# An antibody Fv against a DUF2793 domain-containing protein

A glutamate projects from a helix of the target, a DUF2793 domain-containing protein from Oxalobacteraceae, and the light-chain loops of the starting antibody gather around it. The heavy chain covers a more hydrophobic stretch of the helix and a loop near the target's N-terminus.

Target sequence: MRTPNNGSMAYAPGDPPADPAQLQRYLREELAKVSAVLSLIGAGHLDKQHAPPAKPRDGDIRYADGAQWNPGGGAGVYYYNGAIWTKL

Starting Fv: VH: QVQLQQSGPRLVRPSQTLSLTCAISGDSVNNLLNAWSWIRQSPSRGLEWLGRTQKIPNPKNYYAVSVKSRITVNPDTSRNQFTLQLNSVTPEDTALYYCARIPLFGPGSGAFDYWGQGTLVTVSS VL: QSALTQPASVSGSPGQSITISCTGTSSDVEDFYDVSWYQQHPDKAPKVLLYDVSKRPSGVSSRFSGSKSGNTASLTISGLQAEDQADYHCSSFSFFGPDVFGGGTKLTVL

Folding the sequences together gives this model.
Amino acid sequence: MRTPNNGSMAYAPGDPPADPAQLQRYLREELAKVSAVLSLIGAGHLDKQHAPPAKPRDGDIRYADGAQWNPGGGAGVYYYNGAIWTKL
Amino acid sequence: QVQLQQSGPRLVRPSQTLSLTCAISGDSVNNLLNAWSWIRQSPSRGLEWLGRTQKIPNPKNYYAVSVKSRITVNPDTSRNQFTLQLNSVTPEDTALYYCARIPLFGPGSGAFDYWGQGTLVTVSS
Amino acid sequence: QSALTQPASVSGSPGQSITISCTGTSSDVEDFYDVSWYQQHPDKAPKVLLYDVSKRPSGVSSRFSGSKSGNTASLTISGLQAEDQADYHCSSFSFFGPDVFGGGTKLTVL
Repeated sequence: MRTPNNGSMAYAPGDPPADPAQLQRYLREELAKVSAVLSLIGAGHLDKQHAPPAKPRDGDIRYADGAQWNPGGGAGVYYYNGAIWTKL
Repeated sequence: QVQLQQSGPRLVRPSQTLSLTCAISGDSVNNLLNAWSWIRQSPSRGLEWLGRTQKIPNPKNYYAVSVKSRITVNPDTSRNQFTLQLNSVTPEDTALYYCARIPLFGPGSGAFDYWGQGTLVTVSS
Repeated sequence: QSALTQPASVSGSPGQSITISCTGTSSDVEDFYDVSWYQQHPDKAPKVLLYDVSKRPSGVSSRFSGSKSGNTASLTISGLQAEDQADYHCSSFSFFGPDVFGGGTKLTVL
């Protein structure tokens, strides 16, 4: 059984509107979304990952699901040291 | 797999309070990344969004202008559910009521991606 | 009262393309950049077809496409099939406020 998708804080703003009359609404909506994502980052939130990053970098931290992606210690938070993922 | 299971009365008398419950499995009502909504449908007005409870950036409920004086949406963490209370109902509140999830970010964001089975509520004496 | 305006009905023949419009008519819906589209067959809950104007969830056919210009969003169904006969709804999402639905469009496949 696959683990249900519990959501994601992945964010990409939509294209700005071509009509300048709509720009104030666009900015209000997108800045609110940015603010919300920043509050999650500031709280240390990590999305549960179902695959390793394609190009991991030294110092990366990820929350692995322990099923579709298990770096070796089951579900939990892992650190990449440039070669392997170590459970924290 | 996320599932929304509705419950509540199907007949309510005018002037009373309509109360419906939406139980969540496969997700948490406290999940900051999703919001939880009530929508109703009638032949005369089509789909009508009623309100949602949303936790980010701050916990707040948003309600449709048409019902905001009468509606409350409440999350219930202990039972992993959320409820609709609509006060002072009239026959014009007769409709098929749905609960639905709306992801705030990522794939499907801004859309109602999971719906309850629907509850037809009749308001009549 | 805010509302999104959709045509009450549209029709097309198998294999044709059809377009359903969704137009904001008041200040409450002036920003359509978070528009979603839903398909609803009789006695079923709506199913999302598009979000964020033009993005398809996993499992939705590429025959469904979306666009937005000014205060009007459009759903286009290409290669029309009999099973496309259904009601279609648009919605606009606000992160800070009320959502709204259009009045719905009944699509008949001739």

All structures and binding effects described here are predicted by computation, not measured at the bench. Each round mutates the reference, meaning the best design so far, and is compared with it. Binder residues are labelled heavy or light, and numbering runs sequentially along each chain instead of following an antibody scheme.

## Heavy CDR-H1 and CDR-H2

Round 1. Carrying heavy L33H and light S94W, the binder is predicted to bind worse than the reference. Heavy L33 lies against target G7, S8 and M9, while light S94 hydrogen-bonds to target R25 and to E29, the helical glutamate. The variant cannot be placed reliably. Tryptophan may crowd the serine's polar site, but either mutation could be responsible.

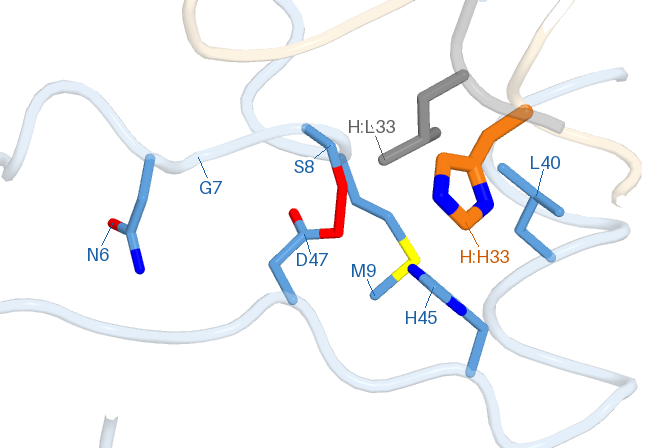
Heavy L33H beside target G7, S8 and M9, with the old side chain in gray, the new one in orange and target residues in blue. Each close-up shows one of several predicted models, with close polar atoms joined by dashes; a bond that most other predictions lack is treated as absent in the text.

Round 2. In the heavy L33V variant, predicted recognition of the target is about equal to that of the reference. Valine touches target G7, S8 and M9 just as leucine does, so the extra carbon seems to add little. A tie leaves the reference in place.

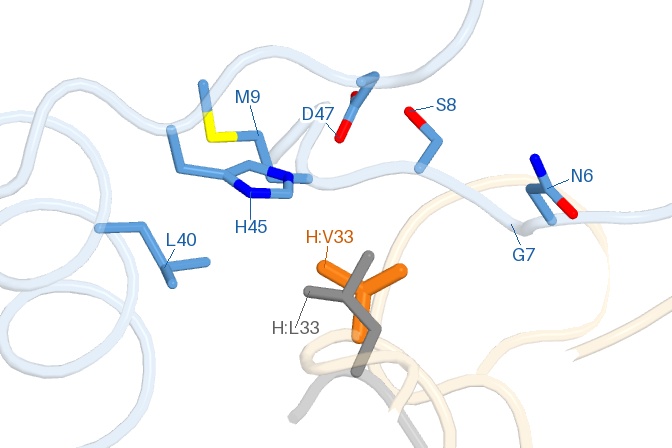
Heavy L33V near target G7, S8 and M9.

Round 3. Heavy I56L: computed binding holds steady. Both isomers rest on target A36 and L40, which suggests that this hydrophobic patch accepts either branching pattern.

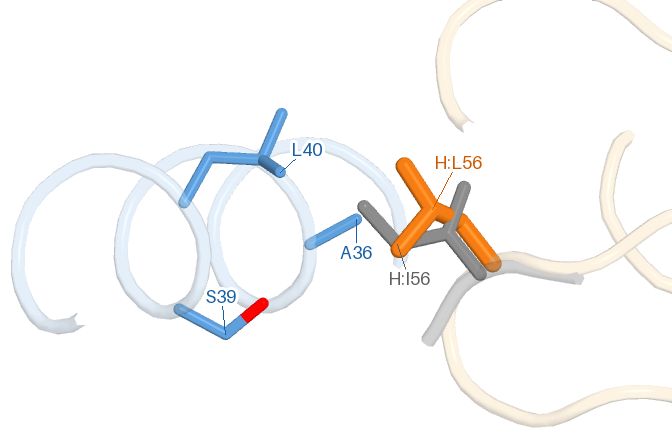
Heavy I56L with target A36, S39 and L40.

Round 4. If heavy L33R goes ahead, the reference is expected to remain the better binder. Leucine's contacts with target G7, S8 and M9 give way to an uncertain pose. A long, charged side chain may be hard to accommodate against this loop.

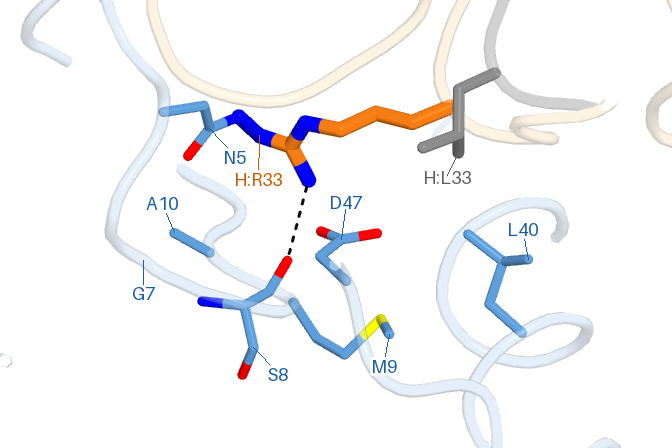
Heavy L33R among target G7, S8, M9 and D47.

## Light CDR-L3 and the interface rim

Round 5. The variant with heavy N34G and light F95V shows reduced binding in the model. Heavy N34 only grazes target N6, whereas light F95 covers target A32, K33 and A36 and bonds to E29 through its backbone. No dependable pose emerges. Losing the ring is the likelier cause, although glycine could also loosen CDR-H1.

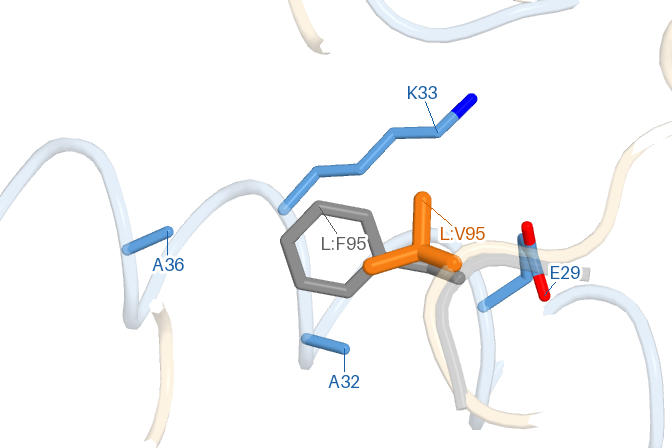
Light F95V with target E29, A32, K33 and A36.

Round 6. Together, heavy R101H and light D31S are expected to leave the complex about as stable as before. Heavy 101 loses a glancing contact with target N5, and light 31 goes from resting on target R25 to brushing it. Neither original side chain appears essential in this pose.

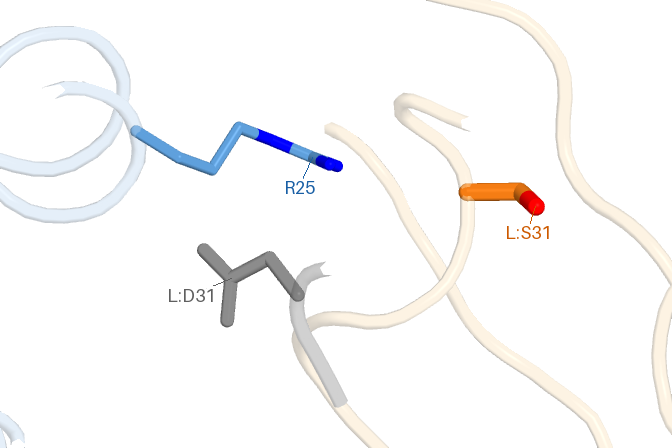
Light D31S beside target R25, with the old binder laid onto the new pose.

## Heavy CDR-H1 and the target loops

Round 7. Carrying heavy D27A, the binder is predicted to bind like the reference. The aspartate's faint contact with target N6 disappears, as does the hydrogen bond from heavy N31 to the N6 backbone. Meanwhile heavy L32 reaches target H45, and the backbones of heavy F105 and P107 bond to target N5. These changes may simply cancel.

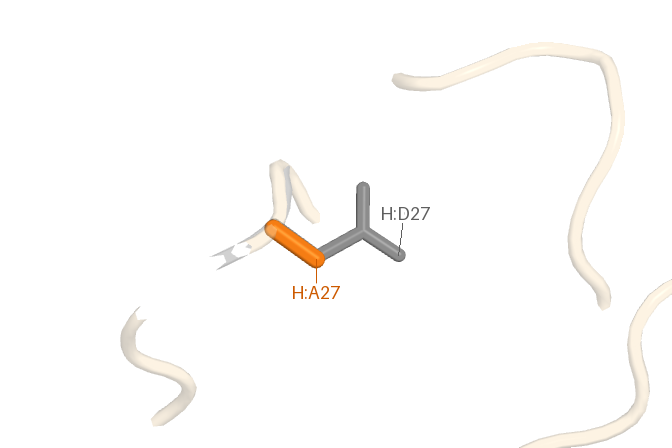
Heavy D27A, with the old binder laid onto the new pose and no target residue near enough to draw.

Round 8. In the heavy L33S variant, predicted recognition of the target is improved. Leucine offered only packing against target G7, S8 and M9. Serine still touches G7, hydrogen-bonds to its backbone, and engages target D47 through both side chain and backbone.

The pose also shifts. Heavy S28 now bonds to target H50, while heavy N31 lies against D47 and trades its bond to the N6 backbone for one to the K48 backbone. Heavy F105 loses contact with target Y11. A small hydroxyl group suits a carboxylate, and it plausibly anchors CDR-H1 in a way that valine cannot. Heavy L33S is carried forward.

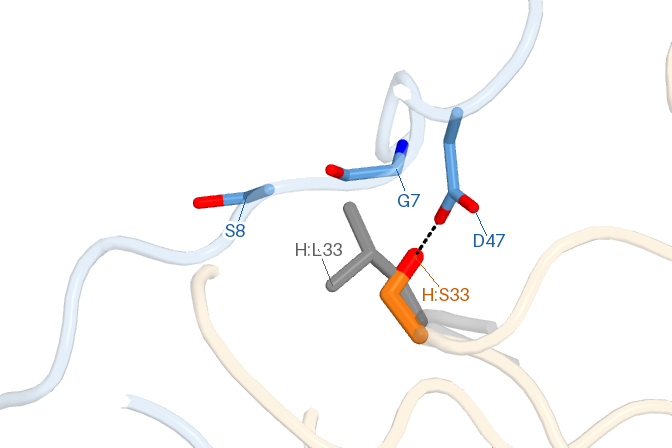
Heavy L33S with target G7, S8 and D47, the old binder superimposed on the new pose.

## The light chain along the helix

Round 9. Heavy R101T with light Y33F: computed binding deteriorates sharply. In the current reference, heavy R101 hydrogen-bonds to the backbone of target N5. Light Y33 lies on target R25, Y26 and E29 and bonds to E30. The mutations remove the guanidinium and the phenolic hydroxyl, so both bonds are probably lost, but the variant has no trustworthy pose and the effects cannot be separated.

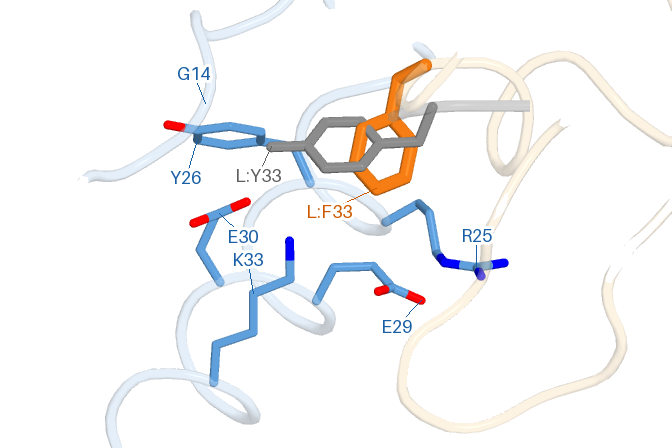
Light Y33F with target R25, Y26, E29 and E30.

Round 10. If light Y33H goes ahead, the variant is expected to match the reference. Histidine keeps only the packing against target E29. Light D34 gains a salt bridge to target K33, while light F96 leaves target R28. The bond to E30 thus seems dispensable here, perhaps because the salt bridge compensates. This casts suspicion on heavy R101T in round 9 without settling the matter.

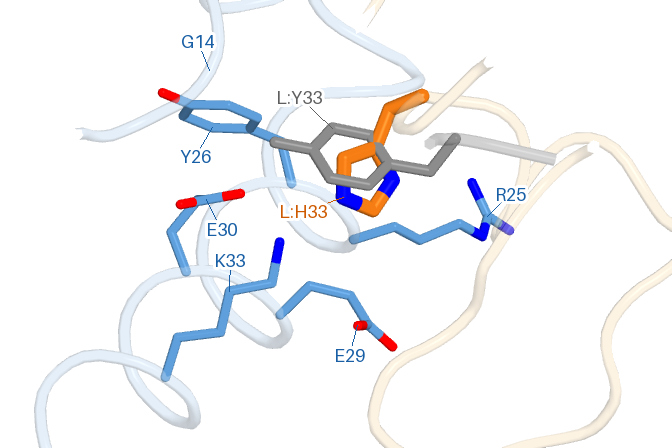
Light Y33H near target Y26, E29, E30 and K33.

Round 11. The light F96L variant shows improved binding in the model. Phenylalanine contacts target R28 and E29. Leucine keeps both, reaches A32 and adds a backbone hydrogen bond to E29, although heavy S33 loses its bond to the target G7 backbone. The smaller, more flexible side chain may let CDR-L3 settle closer to the helix. Light F96L joins the reference.

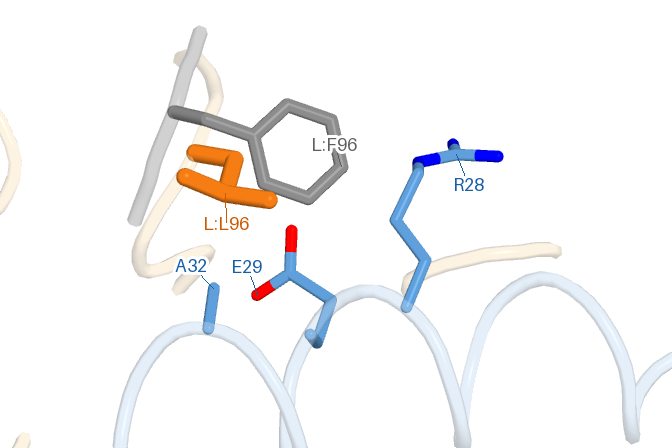
Light F96L against target R28, E29 and A32.

## The flanking loops of both chains

Round 12. Heavy L32V and light D31G together are expected to strengthen the complex. Like leucine, heavy V32 sits on target L40 and H45 and bonds to D47 through its backbone. Light G31 gives up the aspartate's packing and salt bridge with target R25 and now scarcely reaches it. These contacts do not explain the gain, and neither mutation can take the credit alone. Both are carried forward.

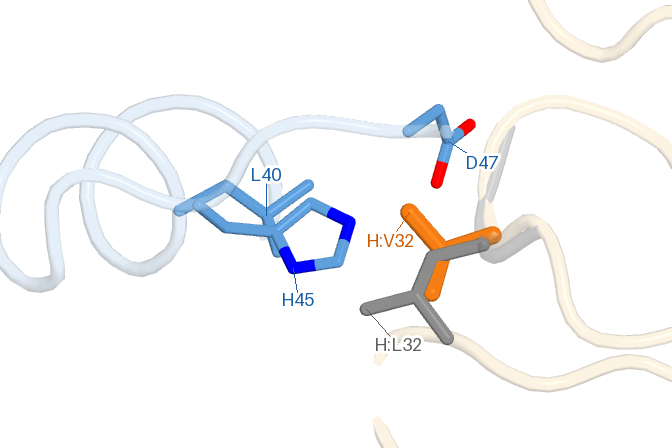
Heavy L32V with target L40, H45 and D47.

Round 13. Carrying light P57A, the binder is predicted to bind like the reference. This CDR-L2 proline has no lasting target contact, and alanine merely skims target R2. Heavy P107 gains packing against target N5, with no evident benefit.

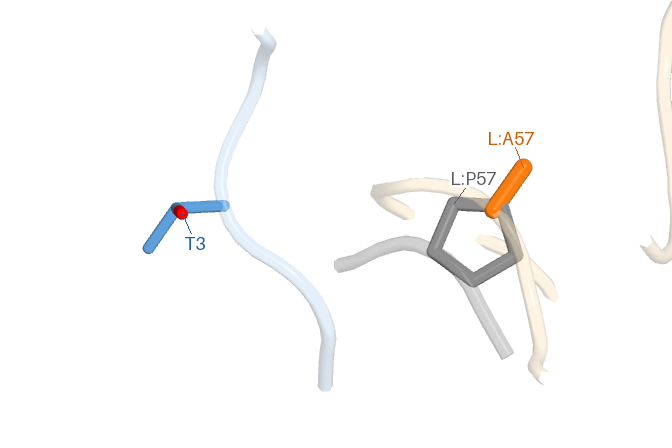
Light P57A near target T3.

## The CDR3 loops at the middle of the helix

Round 14. In the light F95Q variant, predicted recognition is far poorer than in the reference. The phenylalanine lies across target A32 and K33, with its backbone bonded to E29, and the glutamine variant finds no reliable placement. Alanine's methyl group and lysine's aliphatic stem form a nonpolar surface that probably suits a broad ring much better than an amide. Round 5 fits this reading.

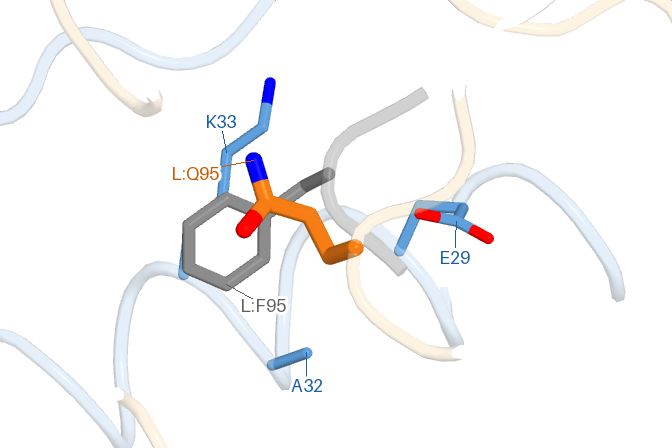
Light F95Q with target E29, A32 and K33.

Round 15. Heavy F105I with light F95Y: computed binding deteriorates. Light Y95 preserves the phenylalanine's contacts. Heavy I105 keeps target M9 and V37, loses Y11 and K33, and moves its backbone hydrogen bond from N5 to A12.

Elsewhere, backbone bonds from heavy P107 to target N5 and from light L96 to target E29 disappear. New contacts from the heavy S28 backbone to target H50, light Y33 to target P17 and light D52 to target G14 do not make up the difference. Isoleucine may be too short to span the target's loop and helix, though a cost from tyrosine's hydroxyl remains possible.

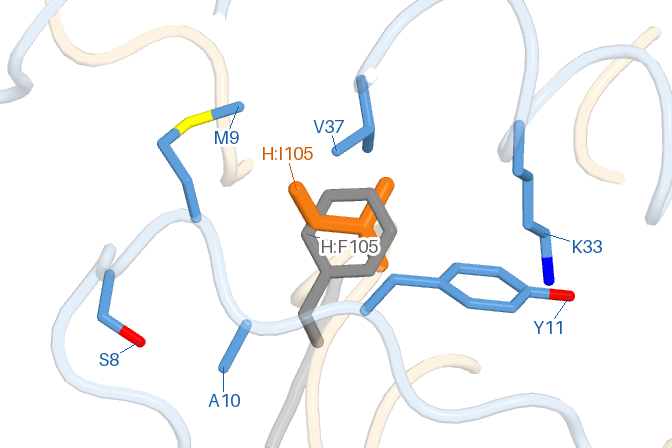
Heavy F105I among target M9, Y11, K33 and V37.

## The CDR1 loops on either side

Round 16. If heavy V32P and heavy I56V go ahead, the reference is expected to be by far the better binder. Heavy P32 still touches target L40 and H45 but loses the backbone bond to D47, plausibly because proline has no amide hydrogen. Heavy V56 keeps target A36 and loses L40. The pose shifts, parting heavy S28 from target H50 and heavy N31 from target D47 and K48. Both mutations may contribute.

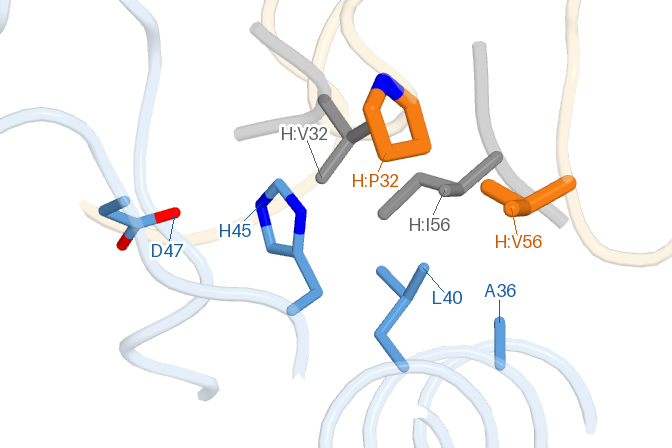
Heavy V32P and I56V with target A36, L40, H45 and D47.

Round 17. The light F32S variant shows essentially unchanged binding in the model. The ring hardly reaches target Q22, and serine rests against Y26 instead. This position appears not to need an aromatic side chain.

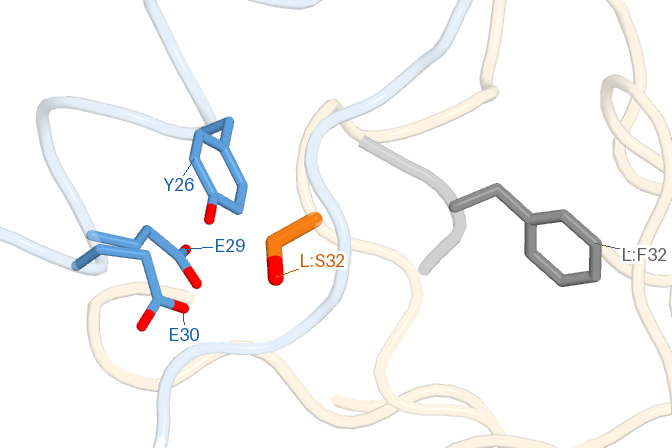
Light F32S near target Y26, E29 and E30, with the old binder laid onto the new pose.

Round 18. Heavy V32P and light G31Y together are expected to weaken the complex greatly. Light Y31 leans on target R25, which glycine only brushed, and heavy F105 gains target S8. Proline again keeps target L40 and H45 but loses the bond to D47, and the same heavy S28 and N31 contacts vanish. Seeing this with different partner mutations points to proline, although it is never tested alone.

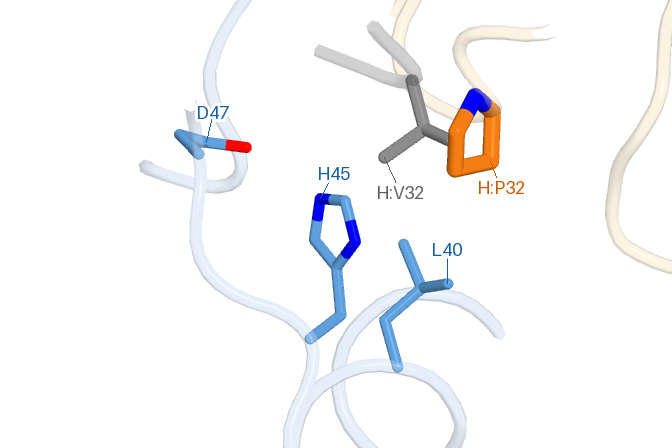
Heavy V32P beside target L40, H45 and D47.

## The whole interface

The best design is the reference from round 12, carrying heavy L32V and L33S with light D31G and F96L. It is predicted to bind far better than the start, and its interface is modelled with confidence.

Final Fv: VH: QVQLQQSGPRLVRPSQTLSLTCAISGDSVNNVSNAWSWIRQSPSRGLEWLGRTQKIPNPKNYYAVSVKSRITVNPDTSRNQFTLQLNSVTPEDTALYYCARIPLFGPGSGAFDYWGQGTLVTVSS VL: QSALTQPASVSGSPGQSITISCTGTSSDVEGFYDVSWYQQHPDKAPKVLLYDVSKRPSGVSSRFSGSKSGNTASLTISGLQAEDQADYHCSSFSFLGPDVFGGGTKLTVL

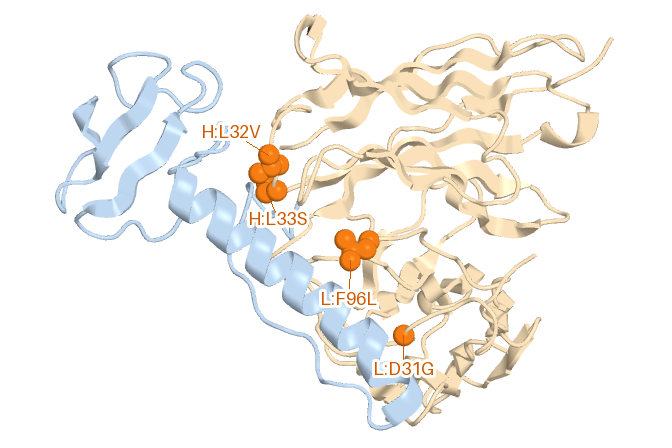
The final complex, with the target in pale blue, the binder in pale orange and side chains that differ from the start as orange spheres.

At the target loop around D47, the predictions favor a small hydrogen-bonding serine at heavy 33 and an aliphatic residue with a free backbone amide at heavy 32. Heavy S28 and N31 extend this polar network to target H50 and K48.

Along the helix, they favor phenylalanine at light 95 over target A32 and K33, leucine at light 96, and isoleucine or leucine at heavy 56. Target E29 takes hydrogen bonds from light Y33, light S94 and the CDR-L3 backbone. The ring of heavy F105 links the helix to the N-terminal loop, which heavy R101 and the CDR-H3 backbone hold through hydrogen bonds.

The predictions leave room for change at heavy 27 and light 32 and 57. They argue against arginine at heavy 33 and glutamine at light 95. On the less direct evidence of paired mutations, they also favor avoiding proline at heavy 32, bulk at light 94, loss of the ring at heavy 105, and heavy R101T combined with light Y33F.